# A nanobody against an archaeal arsenate reductase

The target is an arsenate reductase from Archaea, an enzyme that reduces arsenate to arsenite. The binding site comprises a helix, the loop leading out of it and a neighbouring segment of the chain.

Target sequence: MTFVYLYHYNRCSKSRQALQFLSDQSVSFELIDYHASPPSVETICDLIARSNHEPIEFVRKSSDLEFKPSGTLTDIATFLYTNPQHLQRPIIDVGTHVIIARPLKLLAVIPRFSSMFTDQ

Starting nanobody (VHH, 114 residues): DVQLQESGGGLVQAGGSLRLSCAASGSIFSIYVMGWWRQAPGKEREFVARIIRGVSTLLADSVKGRFTISIDSAENTLALQMNRLKPEDTAVYYCFALKDRWYWGQGTQVTVSS

Folding the sequences together gives this model.
Amino acid sequence: MTFVYLYHYNRCSKSRQALQFLSDQSVSFELIDYHASPPSVETICDLIARSNHEPIEFVRKSSDLEFKPSGTLTDIATFLYTNPQHLQRPIIDVGTHVIIARPLKLLAVIPRFSSMFTDQ
Amino acid sequence: DVQLQESGGGLVQAGGSLRLSCAASGSIFSIYVMGWWRQAPGKEREFVARIIRGVSTLLADSVKGRFTISIDSAENTLALQMNRLKPEDTAVYYCFALKDRWYWGQGTQVTVSS
């Protein structure tokens, strides 16, 4: 059995789209309010390692970010742990895949969801 | 920059074992996360295992109990011990290191015949 986690921010429309999708598909998942409970440095590193996204992609591209973190994986993960508002969202972890669902159809690489994104 | 080179791939009968090695340029202690992904023909790359140095290891459910990931700091290598191999394990296995970005090896072919 694979646990599903949604790293969510309710003020983000793409995050709400992911939440709605998982709910509509009756997927059992745990919602992570990463603003209130920031994932640890180790958790962020693990998410990146299972995602095939570059580490910097986990940092939001935002005009209110006065500087970009640089350096190693641990520098980026530490920055995100201490500044959780800069964590890119939504992140969906289904165990076998970790996906920044921007756009939502990136979930199509996950076999259980692939038929739901066969576009016409 | 990190250069990675895999070795130890080959042809093996189902039920057999192989040990993959991944040599890193520079000190392996400078790399916090290392691991393995694999890609079977016509399929997307799939996570196999990772090690967070000094913290934990994680293996994909499909290989858990059969594969073991480890670091040999004296030889400056990452290893993947693969036991009870199945034809489904046939793939190119890529070593990775995560630093500022992903660093990948060139891959080593593992072929498991029935």
């Amino acid at each position: 059995m694979t646990f599903v986690y949604l790293y969510h921010y309710n003020r983000c429309s793409k995050s709400r789209q992911a939440l709605q999708f998982l709910s509509d598909q009756s997927v059992s998942f745990e919602l992570i309010d990463y603003h209130a409970s920031p994932p640890s440095v180790e958790t962020i590193c693990d998410l990146i390692a299972r995602s095939n996204h570059e580490p910097i992609e986990f940092v939001r591209k935002s005009s209110d970010l006065e500087f970009k973190p640089s350096g190693t994986l641990t520098d980026i993960a530490t920055f995100l742990y201490t500044n959780p508002q800069h964590l890119q969202r939504p992140i969906i972890d289904v165990g076998t895949h970790v996906i920044i669902a921007r756009p939502l159809k990136l979930l199509a690489v996950i076999p259980r969801f692939s038929s739901m994104f066969t576009d016409q | 920059d990190v250069q990675l080179q895999e070795s130890g791939g080959g042809l093996v009968q189902a039920g057999g074992s192989l040990r993959l090695s991944c040599a890193a340029s520079g000190s392996i202690f400078s790399i916090y996360v290392m691991g393995w992904w694999r890609q079977a023909p016509g399929k997307e790359r799939e996570f196999v295992a990772r090690i967070i140095r000094g913290v934990s290891t994680l293996l994909a459910d499909s290989v858990k109990g059969r594969f073991t990931i480890s670091i040999d700091s004296a030889e400056n290598t990452l290893a993947l011990q693969m036991n009870r191999l199945k034809p489904e394990d046939t793939a190119v296995y890529y070593c990775f290191a995560l630093k500022d970005r992903w660093y990948w090896g060139q891959g080593t072919q593992v072929t498991v015949s029935s």

Every structure and outcome here comes from computation, and nothing has been measured. Numbering is sequential along each chain and follows no antibody scheme.

The site centres on target residues Glu42 to Pro55, together with Leu73 and Thr74. All three of the nanobody's binding loops (CDRs) reach it, as does part of the framework. Each step alters the current lead, initially the starting design.

## 1. Val33Met and Leu58Arg

Val33Met with Leu58Arg is predicted to diminish binding greatly. In the lead, Val33 of CDR1 rests against target Leu73, while Leu58 of CDR2 grazes target Asp46 and Arg50. The variant cannot be placed reliably. Longer side chains may crowd the interface, but neither change can be singled out.

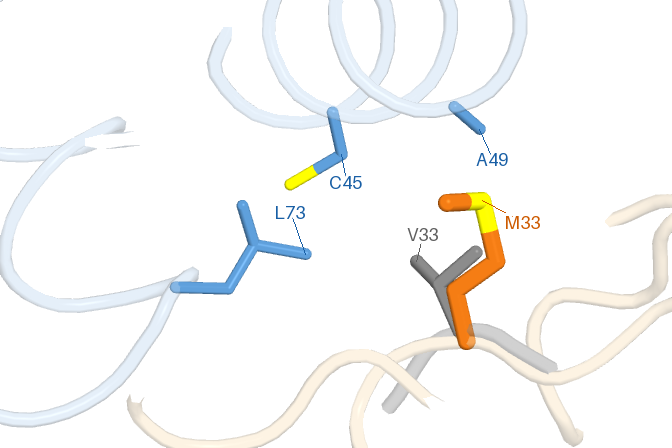
Val33Met overlaid on the earlier pose, with the old side chain gray, the new one orange and target Cys45, Ala49 and Leu73 blue. These views use one predicted model apiece and draw its polar contacts as dashes; some don't hold up in repeat predictions, and the text doesn't count them.

## 2. Ile52Pro

The predicted effect of Ile52Pro is strongly negative. Ile52 in CDR2 only brushes target Glu42, Cys45 and Asp46, so lost contacts hardly explain why the binding mode becomes uncertain. Proline restricts the backbone and lacks an amide hydrogen, and it may distort the loop.

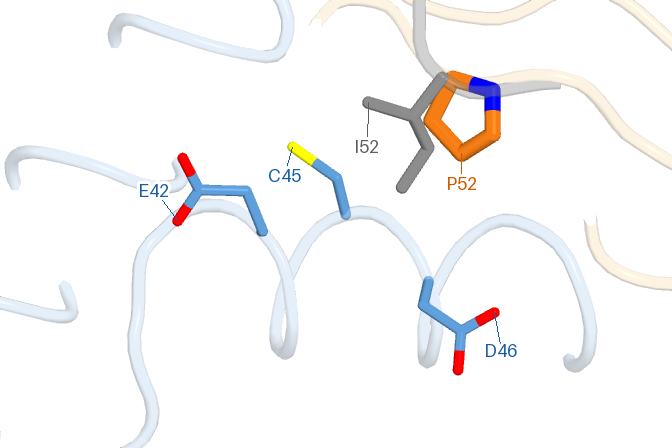
Ile52Pro superimposed on the earlier pose, beside target Glu42, Cys45 and Asp46.

## 3. Tyr32Ala and Asp100Asn

With Tyr32Ala and Asp100Asn, the nanobody is a poorer predicted binder. Tyr32 in CDR1 lies against target Cys45 and Thr74, whereas Asp100 in CDR3 skims target Pro55 and Gly71 to Leu73. Losing the aromatic ring is a plausible cause, although the new contacts are uncertain and either change could contribute.

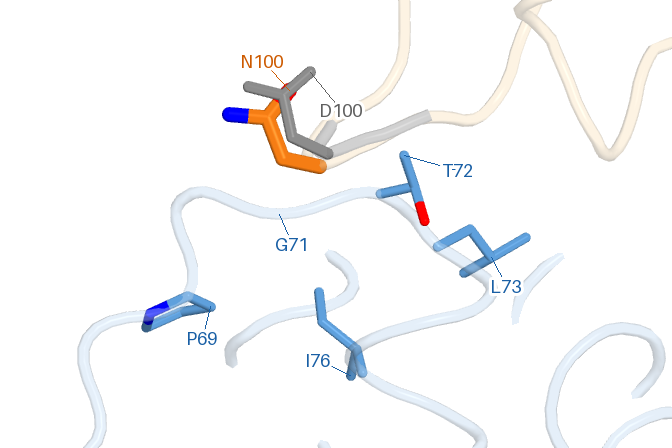
Asp100Asn near target Gly71, Thr72 and Leu73.

## 4. Arg50Gln and Arg101Tyr

Arg50Gln and Arg101Tyr bring a large predicted loss. Binder Arg50 in CDR2 forms a salt bridge with target Asp46 and touches Ala49, while Arg101 in CDR3 scarcely reaches target Glu54 and Pro55. No dependable complex emerges. Neutral glutamine cannot preserve the charge pair, which may account for the loss.

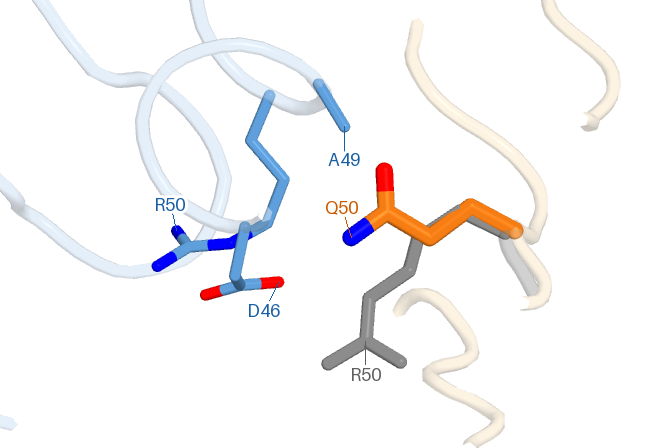
Binder Arg50Gln laid onto the earlier pose, with target Asp46, Ala49 and Arg50.

## 5. Tyr32Trp and Leu98Pro

Together, Tyr32Trp and Leu98Pro are predicted to destabilize the complex severely. Leu98 in CDR3 occupies a nonpolar patch formed by target Ile48, Ala49, Pro55 and Leu73. The variant's placement is unresolved, but proline would probably cover less of this patch, and tryptophan may not fit where tyrosine meets target Cys45 and Thr74.

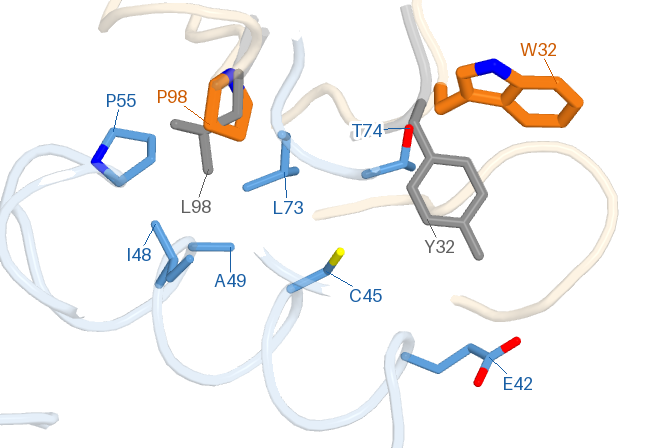
Leu98Pro and Tyr32Trp on the earlier pose, with target Cys45, Ile48, Ala49, Pro55, Leu73 and Thr74.

## 6. Ile52Phe and Trp102Met

Ile52Phe with Trp102Met makes a much poorer predicted binder. Trp102 in CDR3 leans on target Ala49 and Glu54 and hydrogen-bonds to the His53 backbone, while its own backbone bonds to Glu54. The variant has no well-defined position. Methionine's lack of a side-chain hydrogen-bond donor may matter, as may the extra bulk at binder position 52.

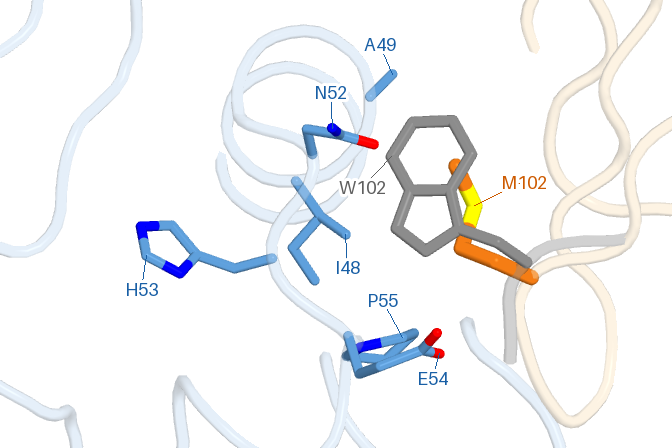
Trp102Met overlaid on the earlier pose, among target Ala49, His53 and Glu54.

## 7. Tyr32Trp and Asp100Asn

Pairing Tyr32Trp with Asp100Asn has a strongly negative predicted effect. Whether the contacts with target Cys45 and Thr74 survive is unknown, since the modelled arrangement is unreliable. Both changes have appeared in earlier unfavorable pairs, but never alone, so their individual costs remain open.

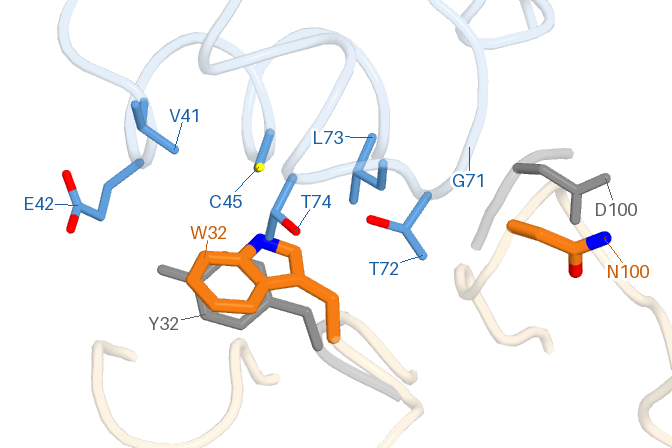
Tyr32Trp and Asp100Asn on the earlier pose, with target Cys45 and Gly71 to Thr74.

## 8. Leu98Ile and Lys99Leu

Leu98Ile with Lys99Leu is predicted to boost binding greatly, and this variant becomes the current lead. The contacts of these CDR3 residues do not explain the gain. Ile98 meets the same four target residues as leucine, and Leu99 keeps the backbone-to-backbone hydrogen bond with target Leu73. A subtly better fit at 98 or removal of a charge beside a nonpolar surface at 99 could be responsible.

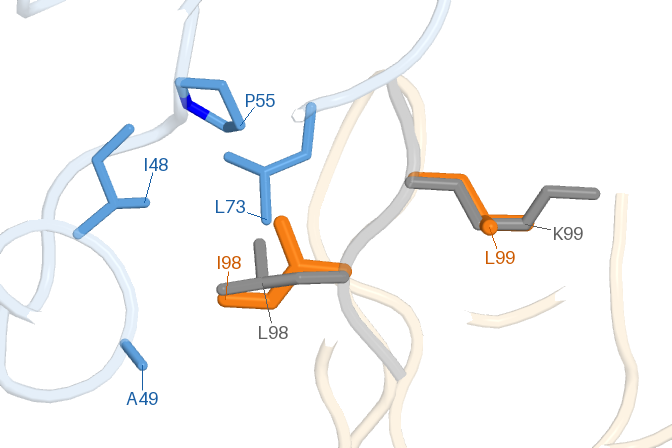
Leu98Ile and Lys99Leu with target Ile48, Ala49, Pro55 and Leu73.

## 9. Val33Ile and Trp102Asn

A large predicted loss follows from Val33Ile and Trp102Asn. Isoleucine adds a carbon where valine already meets target Leu73. Asparagine can donate hydrogen bonds but may be too short to reach the target His53 backbone as tryptophan does. Without a trustworthy model of the complex, both explanations are tentative.

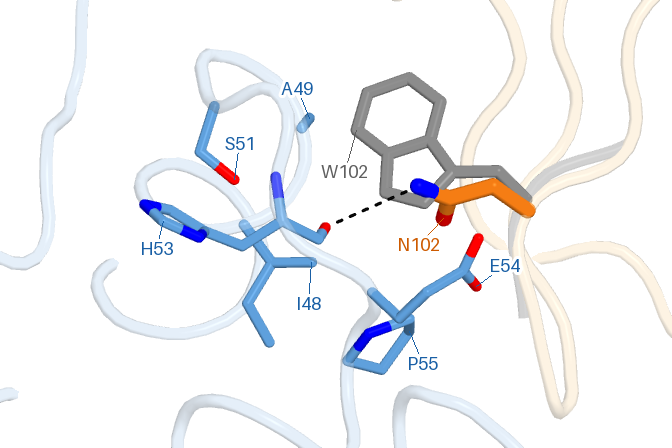
Trp102Asn with target Ile48, Ala49, Ser51, His53 and Glu54.

## 10. Ile98Met and Trp102Arg

Ile98Met and Trp102Arg are predicted to stabilize the complex, and both join Leu99 in the current lead. Tryptophan's side chain bonds only to the backbone of target His53, whereas arginine reaches the backbones of Ile48, Ala49, Ser51 and His53. The main-chain bond to target Glu54 persists. The target helix ends here, and the exposed carbonyl oxygens at such an end generally suit a positively charged donor.

Other contacts recede. Met98 keeps target Pro55 and Leu73 but gives up Ile48 and Ala49. Target Ala49 also loses its hydrogen bond from binder Trp37 and its packing against binder Arg50. The new bonds may outweigh these losses, though the two changes are not tested separately.

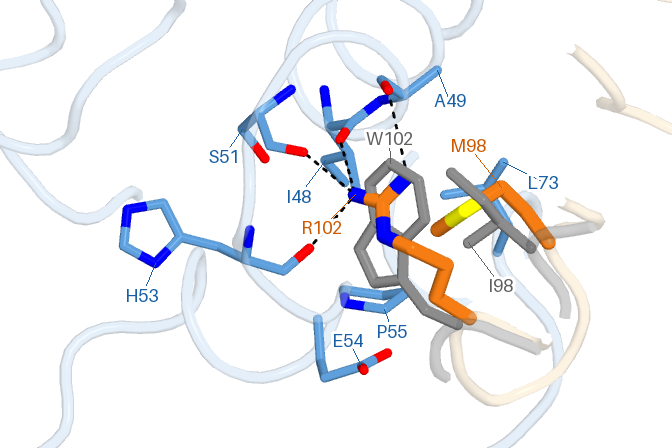
Trp102Arg and Ile98Met with target Ile48, Ala49, Ser51, His53, Pro55 and Leu73.

## 11. Asp100Gln

Asp100Gln is predicted to diminish binding. Both side chains make only glancing contact with target Pro55, Gly71 and Thr72, and glutamine also brushes Leu73. These contacts offer no clear explanation. Aspartate's charge or shorter length may help maintain the shape of CDR3.

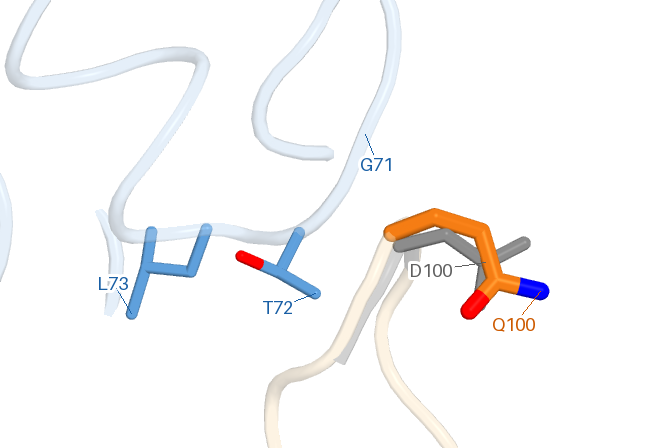
Asp100Gln beside target Gly71, Thr72 and Leu73.

## 12. Arg50Tyr

The Arg50Tyr variant is a far poorer predicted binder. In the lead, binder Arg50 lies against target Asp46 and pairs with its charge. With tyrosine, the nanobody finds no convincing orientation. This single change suggests that a large polar side chain cannot stand in for the salt bridge.

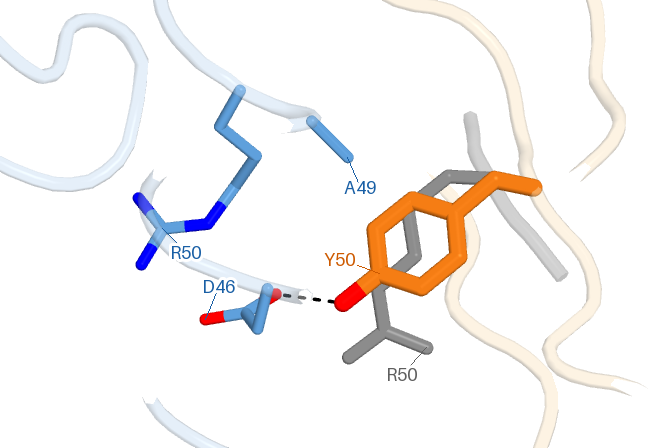
Binder Arg50Tyr with target Asp46, Ala49 and Arg50.

## 13. Tyr32Arg

For Tyr32Arg, the predicted effect is sharply negative. Arginine stays against target Thr74 and adds a hydrogen bond to it, and binder Arg50 regains contact with target Ala49. However, the packing against target Cys45 disappears. The fit of the tyrosine ring appears to be worth more than an additional polar contact.

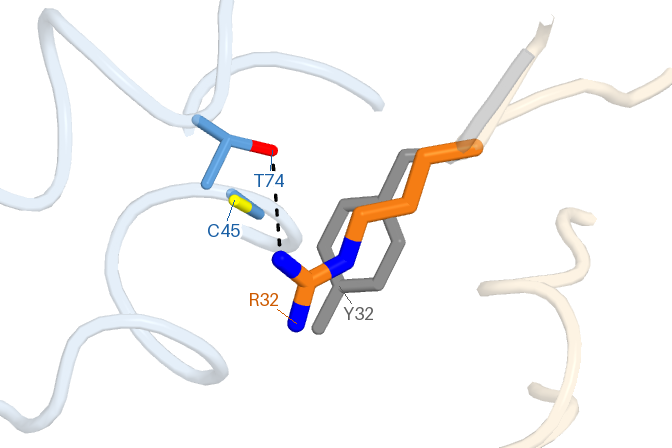
Tyr32Arg beside target Cys45 and Thr74.

## 14. Val33Trp and Leu99Thr

Val33Trp with Leu99Thr is predicted to destabilize the complex greatly. Both original residues engage target Leu73, Val33 by packing and Leu99 through its backbone, and the variant's geometry is uncertain. Threonine could in principle keep the backbone bond, so crowding by tryptophan is a reasonable but unproven explanation.

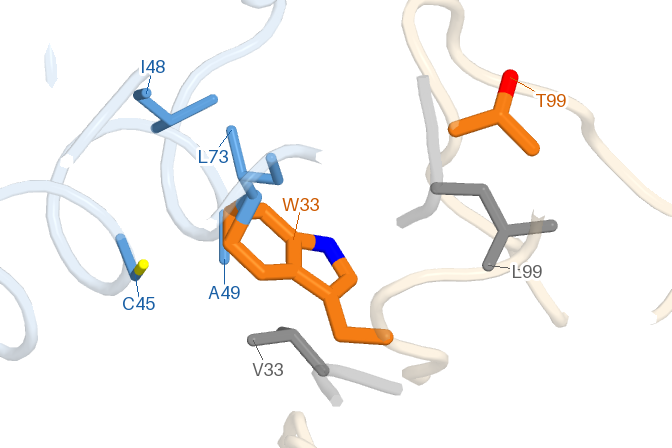
Val33Trp and Leu99Thr with target Cys45, Ile48, Ala49 and Leu73.

## 15. Arg50Ser

Arg50Ser produces a steep predicted loss. Serine forfeits both the salt bridge and the packing with target Asp46, leaving only a faint contact with Ala49. Small and large neutral replacements thus fare alike, which points to the charge pair as the important feature.

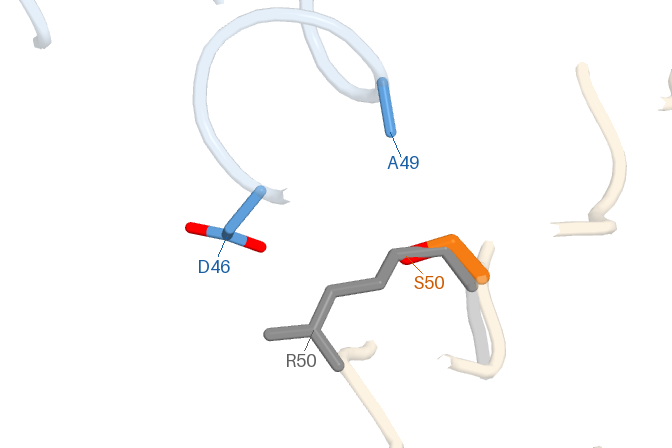
Binder Arg50Ser with target Asp46 and Ala49.

## 16. Arg102Lys

Arg102Lys yields a predicted gain and enters the current lead. Lysine retains the hydrogen bonds to the backbones of target Ile48, Ser51 and His53, and the main-chain bond to Glu54. It drops the bond to Ala49 but settles against Ile48 and Glu54. Binder Trp37 and Arg50 recover their contacts with target Ala49, and Met98 trades target Pro55 for Ile48. The compact ammonium group may fit the helix end more neatly than arginine's broad guanidinium, letting neighbouring residues close in.

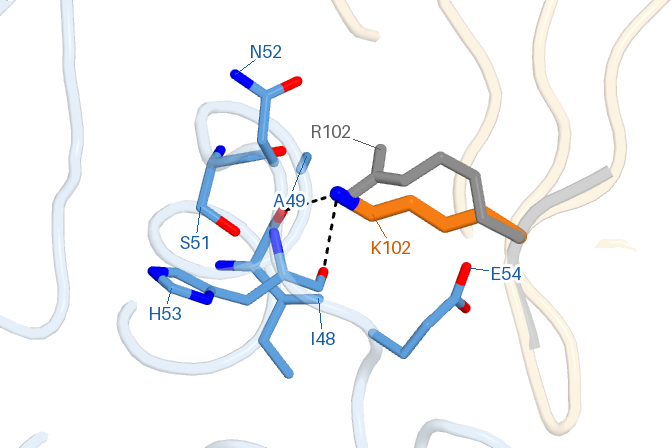
Arg102Lys with target Ile48, Ala49, Ser51, His53 and Glu54.

## The final design and what the target favors

The best design is the lead from step 16. It carries Leu98Met, Lys99Leu and Trp102Lys relative to the start and is a far better predicted binder, with a confidently modelled interface.

Final sequence: DVQLQESGGGLVQAGGSLRLSCAASGSIFSIYVMGWWRQAPGKEREFVARIIRGVSTLLADSVKGRFTISIDSAENTLALQMNRLKPEDTAVYYCFAMLDRKYWGQGTQVTVSS

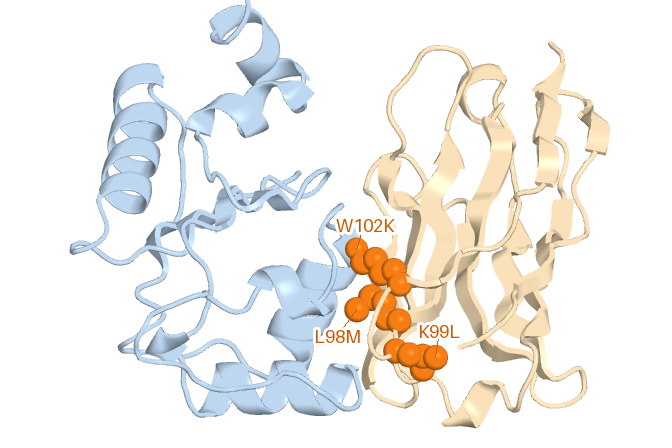
The final complex, with the target pale blue, the binder pale orange and the side chains that differ from the start as orange spheres.

In CDR3, the predictions favor a long, positively charged donor at position 102, preferably lysine, facing the backbone at the end of the target helix. They also favor a nonpolar side chain at 98, against target Ile48, Ala49 and Leu73. Position 99 bonds to target Leu73 through its backbone, and leucine is supported there only as part of a pair.

Elsewhere, they favor keeping binder Arg50 opposite target Asp46, Tyr32 against Cys45 and Thr74, and probably the small Val33 against Leu73. Framework residues Trp37 and Phe47 contact target Arg50, and binder Val55 and Ser56 meet target Glu42, but alternatives at these positions are untested.

The predictions disfavor neutral residues at binder position 50, arginine at 32, proline at 52 and glutamine at 100. The last two suggest that even residues with little target contact can matter. Larger residues at 33, proline at 98 and methionine or asparagine at 102 also look unfavorable, although that evidence comes only from paired changes.